The target was probable neutral protease 2 homolog ARB_00849, from Arthroderma benhamiae.

Target sequence: TNIDTSSCTQGQLDALEGALYNSAALAQAAAEAAPSNLNTVAEFFKSTSSSTVNTIVSRLQSVASESSYVDYGSTTYYCTDSMNGCSPGVLAYTLPDQNLIFNCPIYYSDLPALAQSCYEQDQATTTLHEMTHNSAVVSPFCDDLGYGYEDATSLSAAQAIQNADSYALFANGKLILHLHEKSGF

Starting nanobody binder, numbered sequentially along the chain: EVQLVESGGGVVQPGGSLRLSCAASGFTLSDSVVYWYRQAAGIERELIASINRNDETDYVKSVKGRFTISRDNSENTMYLQMNSLRAEDTGLYYCATLVSKGPESYLRLHWGQGTLVTVSS

Modelled complex:
Amino acid sequence: TNIDTSSCTQGQLDALEGALYNSAALAQAAAEAAPSNLNTVAEFFKSTSSSTVNTIVSRLQSVASESSYVDYGSTTYYCTDSMNGCSPGVLAYTLPDQNLIFNCPIYYSDLPALAQSCYEQDQATTTLHEMTHNSAVVSPFCDDLGYGYEDATSLSAAQAIQNADSYALFANGKLILHLHEKSGF
Amino acid sequence: EVQLVESGGGVVQPGGSLRLSCAASGFTLSDSVVYWYRQAAGIERELIASINRNDETDYVKSVKGRFTISRDNSENTMYLQMNSLRAEDTGLYYCATLVSKGPESYLRLHWGQGTLVTVSS
Repeated sequence: TNIDTSSCTQGQLDALEGALYNSAALAQAAAEAAPSNLNTVAEFFKSTSSSTVNTIVSRLQSVASESSYVDYGSTTYYCTDSMNGCSPGVLAYTLPDQNLIFNCPIYYSDLPALAQSCYEQDQATTTLHEMTHNSAVVSPFCDDLGYGYEDATSLSAAQAIQNADSYALFANGKLILHLHEKSGF
Repeated sequence: EVQLVESGGGVVQPGGSLRLSCAASGFTLSDSVVYWYRQAAGIERELIASINRNDETDYVKSVKGRFTISRDNSENTMYLQMNSLRAEDTGLYYCATLVSKGPESYLRLHWGQGTLVTVSS
């Protein structure tokens, strides 16, 4: 990911670099966990076929790779809303054809770096979500068909595989915490 | 159907002025963020001005103080007033808007066809 540092205060830059690091770690852990956690794959993606699992793994690995390196890759990430695309309640937005991501003010003011509870929003999973909208990272790039646990897990298999938040929620701390250490949820 | 149509381009001498228009149809300009881009020969399109839903404007350094973006909501039309024109302002000028139809959260630029501005002595 290429960060446009001219758009950043030092605090915003620190937050975004932290979010990229955490997004890469969550995406990589989720990619590694998926083949051995087929009940969770079925819960979020409604299929456990080898084709489905391979697609999920490949996409999460691509997000992890894109998020792992600064000054490298296809994404340009802006700390602030330099295209005036923000609207009320929007944390970040993506221009998929240009591979551009922009954070909105509430990304910094309303979100922790990492959520303390499962399926709550944080900076890391918001950044992971936006990475799935970039055509150079995920092909075909994801849509927004459902937000949050209930809507995302109500999608069909065809919808879920193309839903940005399904990947973010799958990589969310509940799955990772359950697989790697005891969860208090 | 979303359409943007630019007009007002032409040939002008350095130091001169032009006013570009962008007529919008298929959506309400006051509900959208709208942009002017320019493209010189052999160069990528460059964002030069924007106006958001709250009439807040932004400009790149090279045009700030010389160019003014505005809109007339009653005519669903956006304008770019260009003053103190320089040779480097020569190019194709496009209006654009971010379009979201329905529940999508990612955004796509919708473009006009462009109007040519030539600044030459």

Every structure and binding outcome described here came from prediction, and none from measurement.

## Round 1: Positions 50, 108 and 109

Changing the binder's serine 50 to threonine, arginine 108 to threonine and leucine 109 to histidine rendered it less sticky toward the target in the prediction. Position 50 lay in the binding loop CDR2, and the other two in CDR3. Neither this variant nor the starting nanobody could be placed reliably on the target, so no contacts explained the decline. The starting sequence remained the working design.

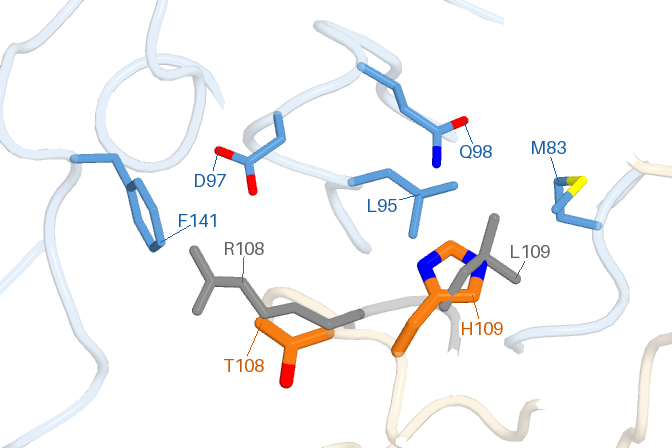
Leucine 109 to histidine and arginine 108 to threonine, with old side chains in gray, new ones in orange, and target residues including Leu95, Asp97 and Gln98 in blue. In every panel, a dashed line is a polar contact in that particular model; the text follows the consensus of the predictions, so the two can differ.

## Round 2: Position 33

After valine 33 was changed to proline in CDR1, the predicted affinity was higher. The binder now took up a defined position, with its Pro33 resting against target Asn84. Proline restricts the backbone, so it may have held CDR1 in a shape that suited this target loop. Pro33 entered the working design.

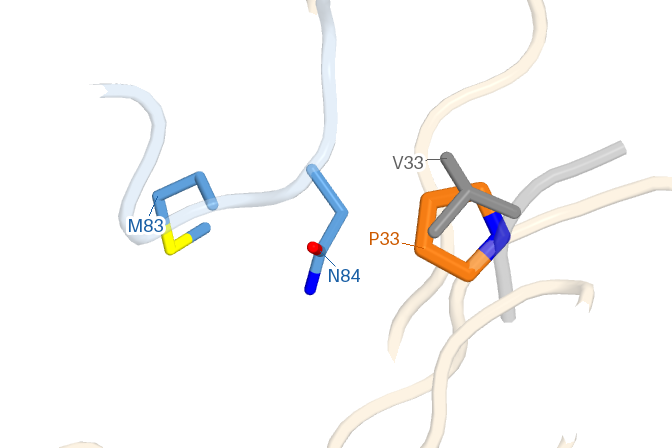
Valine 33 to proline, shown with target Met83 and Asn84.

## Round 3: Positions 52, 105 and 108

With asparagine 52 changed to alanine, serine 105 to aspartate and arginine 108 to aspartate, the modelled interface was likely about as good as that of the working design. In CDR2, Ala52 lay against target Asn84 just as asparagine had. In CDR3, Asp105 kept the serine's hydrogen bonds to target Thr94, His129 and His133, but brought negative charge near target Glu130 and Asp144.

Binder Asp108 replaced a salt bridge to target Asp97 with a pairing of like charges, and binder Leu109 lost contact with target Leu95. Gains and losses may have cancelled, and none of the changes was kept.

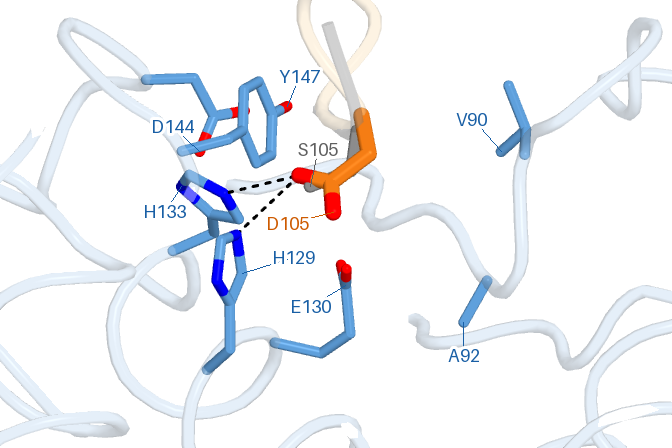
Serine 105 to aspartate, shown with target His129, Glu130, His133 and Asp144.

## Round 4: Position 107

For the binder with leucine 107 changed to tyrosine, the predicted association was strongly disfavored relative to the working design. In CDR3, Leu107 had fitted against target Gly85 and Tyr93 while its backbone hydrogen-bonded to that of target Thr94. With tyrosine, the binder no longer had a dependable placement. The larger, rigid ring probably could not fit beside the target strand. Leu107 stayed.

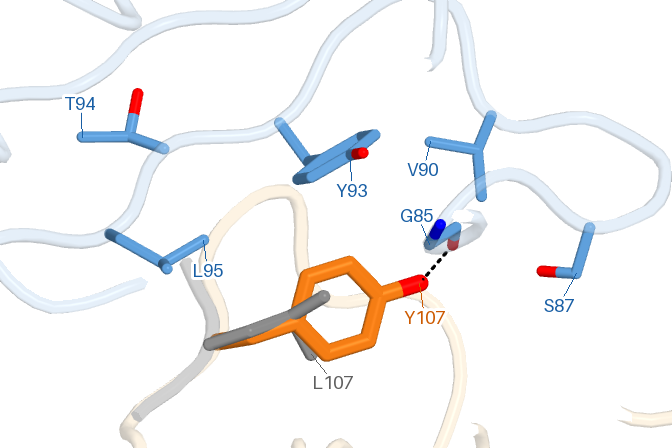
Leucine 107 to tyrosine, shown with target Gly85, Tyr93 and Thr94.

## Round 5: Positions 33, 52 and 108

Changing proline 33 to valine, asparagine 52 to alanine and arginine 108 to aspartate made the modelled binder less sticky toward the target. Val33 and Ala52 both still met target Asn84. However, the salt bridge to target Asp97 disappeared, binder Leu109 left target Leu95, and binder Glu104 came near the similarly charged target Asp144. Losing either the proline's rigidity or the arginine's charge could have contributed. The working design was unchanged.

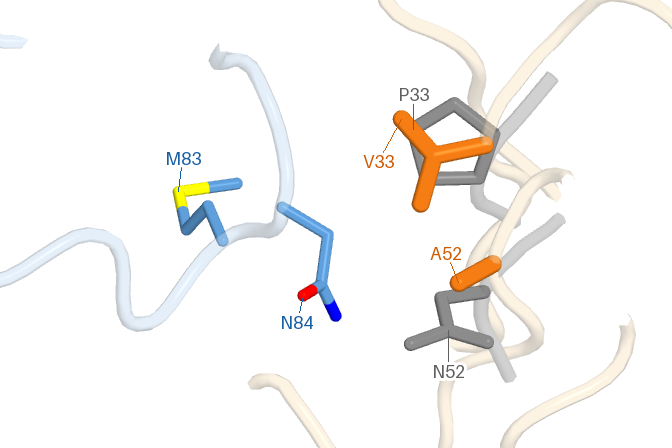
Proline 33 to valine and asparagine 52 to alanine, shown with target Met83 and Asn84.

## Round 6: Positions 104, 105 and 106

After glutamate 104 was changed to proline, serine 105 to aspartate and tyrosine 106 to valine, the computed affinity was higher. Binder Glu104 had sat near another acid, target Asp143, whereas Pro104 made a nonpolar contact with target Val90. Binder Val106 kept the tyrosine's contacts with target Pro96 and His133 but gave up those with Phe141 and Asp143.

Binder Asp105 retained the backbone bond to target Thr94, pressed against Tyr93 and Glu130, and hydrogen-bonded to His129, His133 and Tyr147, despite the nearby charges of Glu130 and Asp144. Elsewhere, binder Leu98 reached target Met83 and binder Pro103 reached target Asp144, while binder Arg108 left target Phe141.

A stiffer CDR3 and less repulsion at position 104 were plausible reasons for the gain, although this round could not divide the credit. All three changes were carried forward.

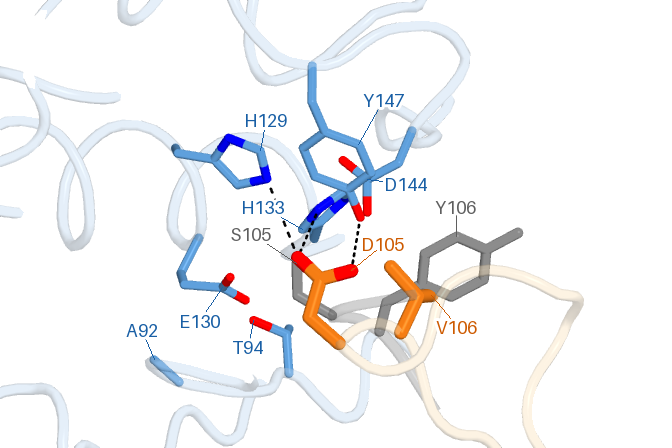
Serine 105 to aspartate and tyrosine 106 to valine, shown with target Thr94, His129, His133 and Tyr147.

## Round 7: Positions 99, 101 and 105

With valine 99 changed to threonine, lysine 101 to arginine and aspartate 105 to serine, the predicted interface was likely worse than that of the working design. CDR3 positions 99 and 101 had no lasting contact with the target before or after. Ser105 hydrogen-bonded to target Asp144 and Tyr147 but lacked the bonds to His129 and His133, and binder Leu98 slipped off target Met83. The contacts pointed toward position 105 without isolating it. Nothing was kept.

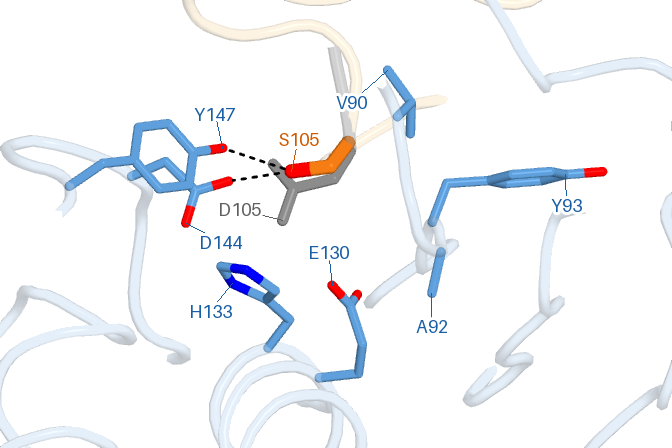
Aspartate 105 to serine, shown with target Tyr93, His133, Asp144 and Tyr147.

## Round 8: Positions 52 and 105

For the binder with asparagine 52 changed to alanine and aspartate 105 to serine, the computed association was about on par with the working design. Ser105 again lacked the bonds to the two target histidines. Ala52 stayed against target Asn84, but binder Arg53 lost its hydrogen bond to that residue's backbone, and binder Leu98 parted from target Met83. Binder Arg108 regained target Phe141. These contacts did not clearly explain why the losses were tolerated, and neither change was adopted.

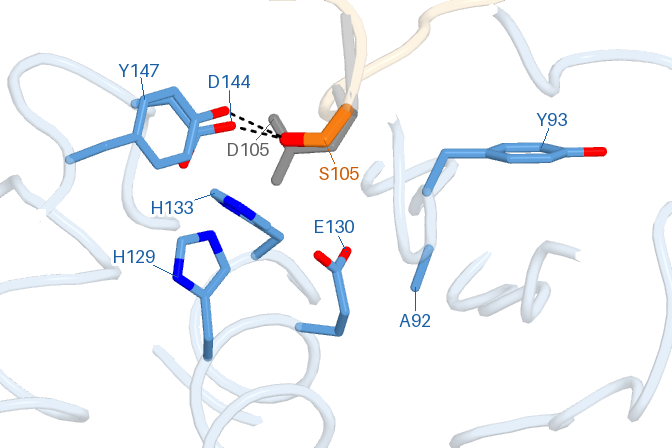
Aspartate 105 to serine, shown with target His129, Glu130, His133 and Tyr147.

## Round 9: Position 105

Changing only aspartate 105 to serine left the binder less sticky toward the target in the prediction. The backbone bond to target Thr94 survived, but the hydrogen bonds to His129 and His133 and the packing against Tyr93 and Glu130 were lost. Binder Leu98 also left target Met83.

This single change showed that aspartate was preferred in the remodelled loop. Its longer side chain, with two accepting oxygens, probably reached the histidines more readily there. Asp105 stayed.

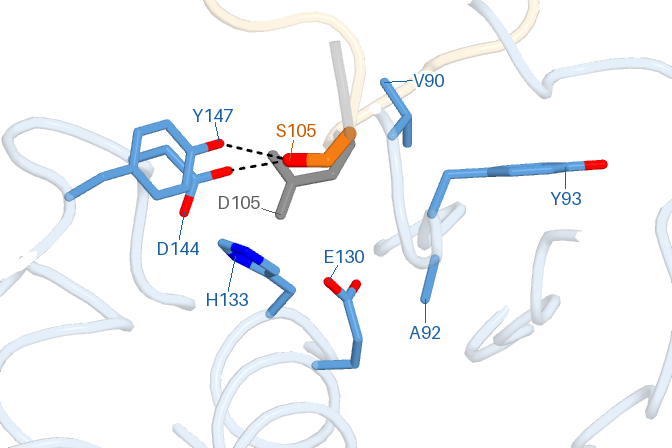
Aspartate 105 to serine, shown with target Tyr93, Glu130, His133 and Asp144.

## Round 10: Positions 33, 105 and 107

After proline 33 was changed to threonine, aspartate 105 to lysine and leucine 107 to tryptophan, the expected affinity was far lower. The old residues had engaged target Asn84, the histidine pair and the strand around Thr94, and the variant gave no trustworthy bound arrangement. Tryptophan may have been too bulky, as tyrosine had seemed to be, but the charge reversal and the loss of proline could also have mattered. All three changes were discarded.

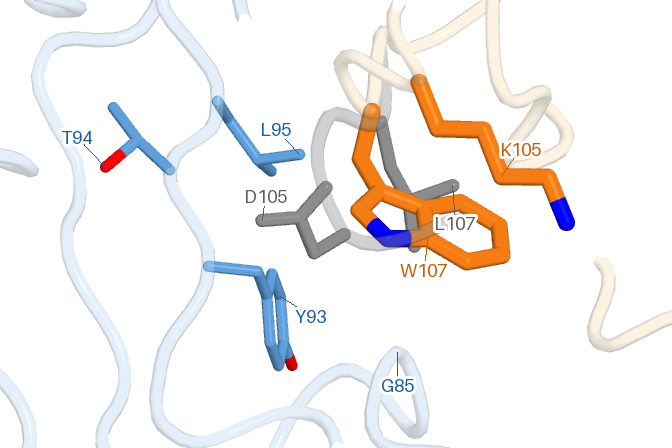
Aspartate 105 to lysine and leucine 107 to tryptophan, with the old binder laid onto the new pose, shown with target Gly85, Tyr93, Thr94 and Leu95.

## Round 11: Position 52

With asparagine 52 changed to alanine alone, the modelled interface was likely about equal to that of the working design. Either side chain rested against target Asn84, suggesting that the binder's amide group added little. The contact between binder Leu98 and target Met83 vanished without evident cost, which made it a weak explanation for earlier declines. The working design kept Asn52.

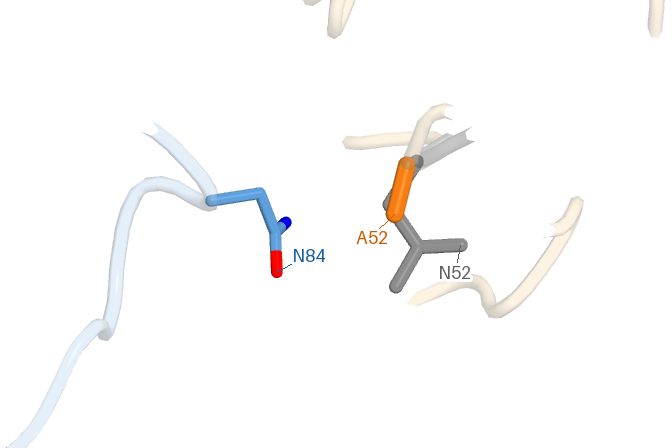
Asparagine 52 to alanine, shown with target Asn84.

## Round 12: Positions 101 and 104

For the binder with lysine 101 changed to valine and proline 104 to lysine, the predicted association was roughly level with the working design. Val101 grazed target Asp143, where the lysine had made no stable contact. Lys104 still leaned on target Val90, perhaps through its hydrocarbon stem, so proline was not the only residue able to do so. Binder Arg108 added packing against target Asp97 and Phe141, and binder Leu109 against target Met83. The extra contacts brought no clear gain, and the changes were dropped.

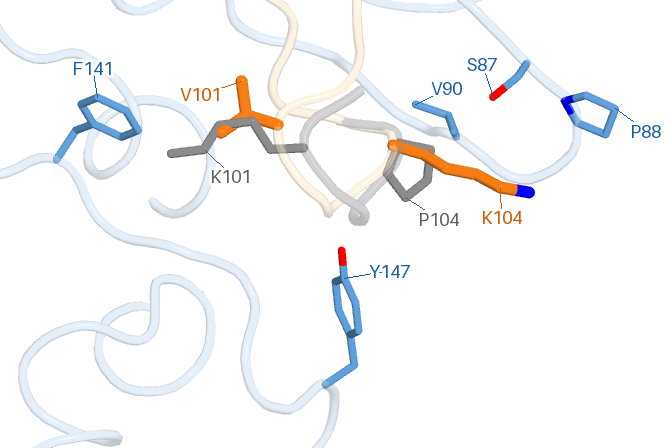
Proline 104 to lysine and lysine 101 to valine, shown with target Ser87, Val90 and Phe141.

## Round 13: Position 98

Changing leucine 98 to tyrosine rendered the modelled binder far less sticky toward the target. Near the start of CDR3, Leu98 had nestled against the nonpolar target residues Met83 and Leu95. With tyrosine, the prediction could not settle on a binding position. As at position 107, a broad ring with a polar tip seemed ill suited to a space that accepted leucine. Leu98 was retained.

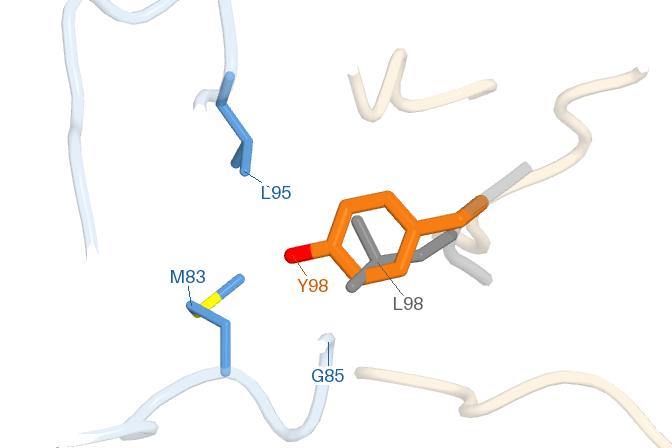
Leucine 98 to tyrosine, shown with target Met83, Gly85 and Leu95.

## Round 14: Positions 53 and 104

After arginine 53 was changed to leucine and proline 104 to histidine, the predicted affinity was lower. In CDR2, Leu53 lost the arginine's hydrogen bond to the backbone of target Asn84. His104 only brushed target Gly85, Ser87, Val90 and Tyr93, where proline had sat against Val90, and binder Asp105 lost its packing with target Glu130.

Binder Lys101 gained contact with target Phe141 and a salt bridge to Asp143, and binder Leu107 reached target Leu95, but these did not compensate. Looser seating around position 104 was one possible cause. Neither change was kept.

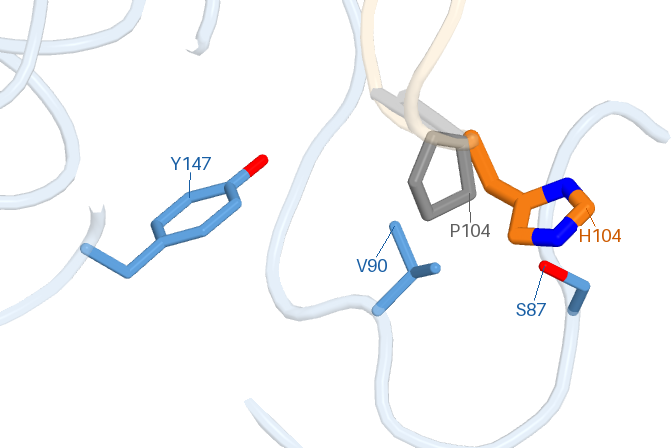
Proline 104 to histidine, shown with target Ser87, Val90 and Tyr147.

## Round 15: Position 105

With aspartate 105 changed to lysine, the computed interface was likely worse than that of the working design. A positive charge might have seemed suited to the nearby acids, yet Lys105 merely skimmed target Asp143 and Asp144 and lost the bonds to Thr94, His129, His133 and Tyr147.

Its neighbors shifted too. Binder Pro104 moved from target Val90 to Asp143 and Leu145, binder Pro103 left target Asp144, and binder Val106 traded target His133 for a backbone hydrogen bond to Asp143. Fit and hydrogen bonding apparently mattered more here than simple charge matching. Asp105 remained.

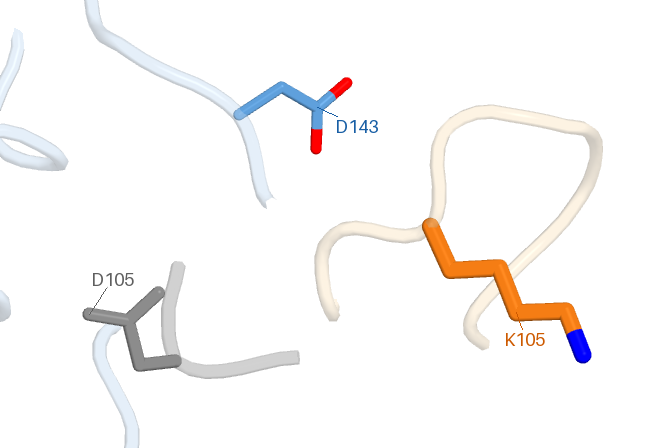
Aspartate 105 to lysine, with the old binder laid onto the new pose, shown with target Asp143.

## Round 16: Positions 52 and 53

For the binder with asparagine 52 changed to alanine and arginine 53 to proline, the predicted association was favored over the working design. Ala52 remained against target Asn84, while Pro53 gave up the arginine's hydrogen bond and made no persistent contact. Binder Leu98 also lost target Met83, so the contacts did not explain the gain.

Because Ala52 alone had been neutral, the proline appeared responsible, at least alongside alanine, perhaps by steadying CDR2. Both changes joined the working design.

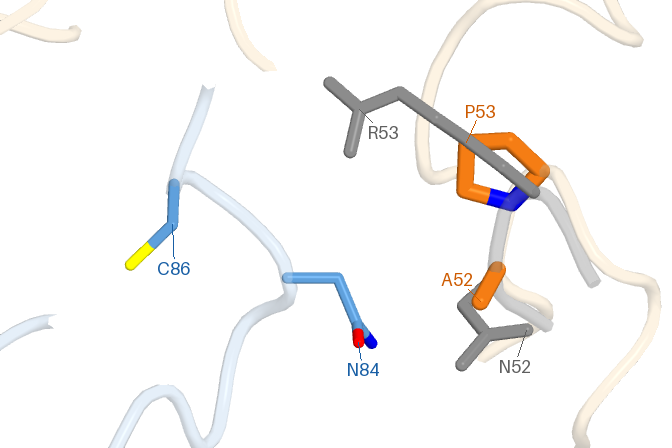
Asparagine 52 to alanine and arginine 53 to proline, shown with target Asn84 and Cys86.

## Round 17: Positions 32, 101 and 105

Changing serine 32 to asparagine, lysine 101 to arginine and aspartate 105 to serine was predicted to make the binder less sticky toward the target. Position 32, in CDR1, held no consistent contact either way. Arg101 gained contact with target Phe141 and a salt bridge to Asp143, but Ser105 again lacked the bonds to target His129 and His133. That loss may have outweighed the new charge pair. The changes were not kept.

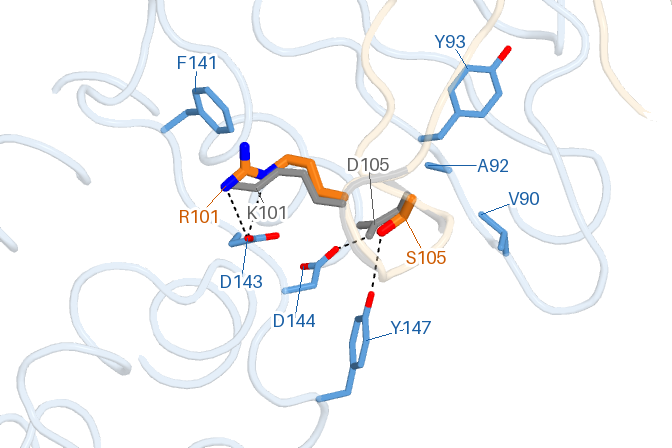
Aspartate 105 to serine and lysine 101 to arginine, shown with target Phe141, Asp143, Asp144 and Tyr147.

## What the predictions favored

The best design came from round 16 and carried Pro33, Ala52, Pro53, Pro104, Asp105 and Val106. Its predicted binding was far better than that of the starting nanobody, although its interface was modelled with only moderate confidence.

Final sequence: EVQLVESGGGVVQPGGSLRLSCAASGFTLSDSPVYWYRQAAGIERELIASIAPNDETDYVKSVKGRFTISRDNSENTMYLQMNSLRAEDTGLYYCATLVSKGPPDVLRLHWGQGTLVTVSS

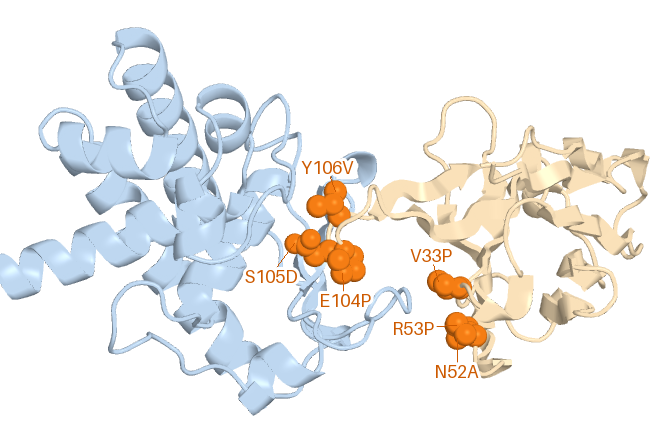
The whole final complex, with the target in pale blue, the binder in pale orange and the side chains that differ from the start as orange spheres.

The predictions favored a CDR3 whose backbone paired with target Thr94 through positions 105 and 107. At 105 they preferred aspartate, a short hydrogen-bond acceptor that reached target His129, His133 and Tyr147. Around it they favored compact nonpolar residues: Pro104 on target Val90, Val106 on target Pro96 and His133, Leu107 on target Gly85 and Tyr93, and Leu98 and Leu109 on target Leu95. Binder Arg108 supplied a positive partner for target Asp97, although positions 104, 106, 108 and 109 were never changed alone.

At the target's Met83 and Asn84, the favored design presented Pro33, the unchanged Tyr35 and a small residue at 52, with Pro53 possibly shaping the loop behind it. The predictions argued most strongly against bulky aromatic residues at binder positions 98 and 107. They also disfavored lysine at 105 despite the surrounding acids and, in most variants of the remodelled loop, a return to serine there.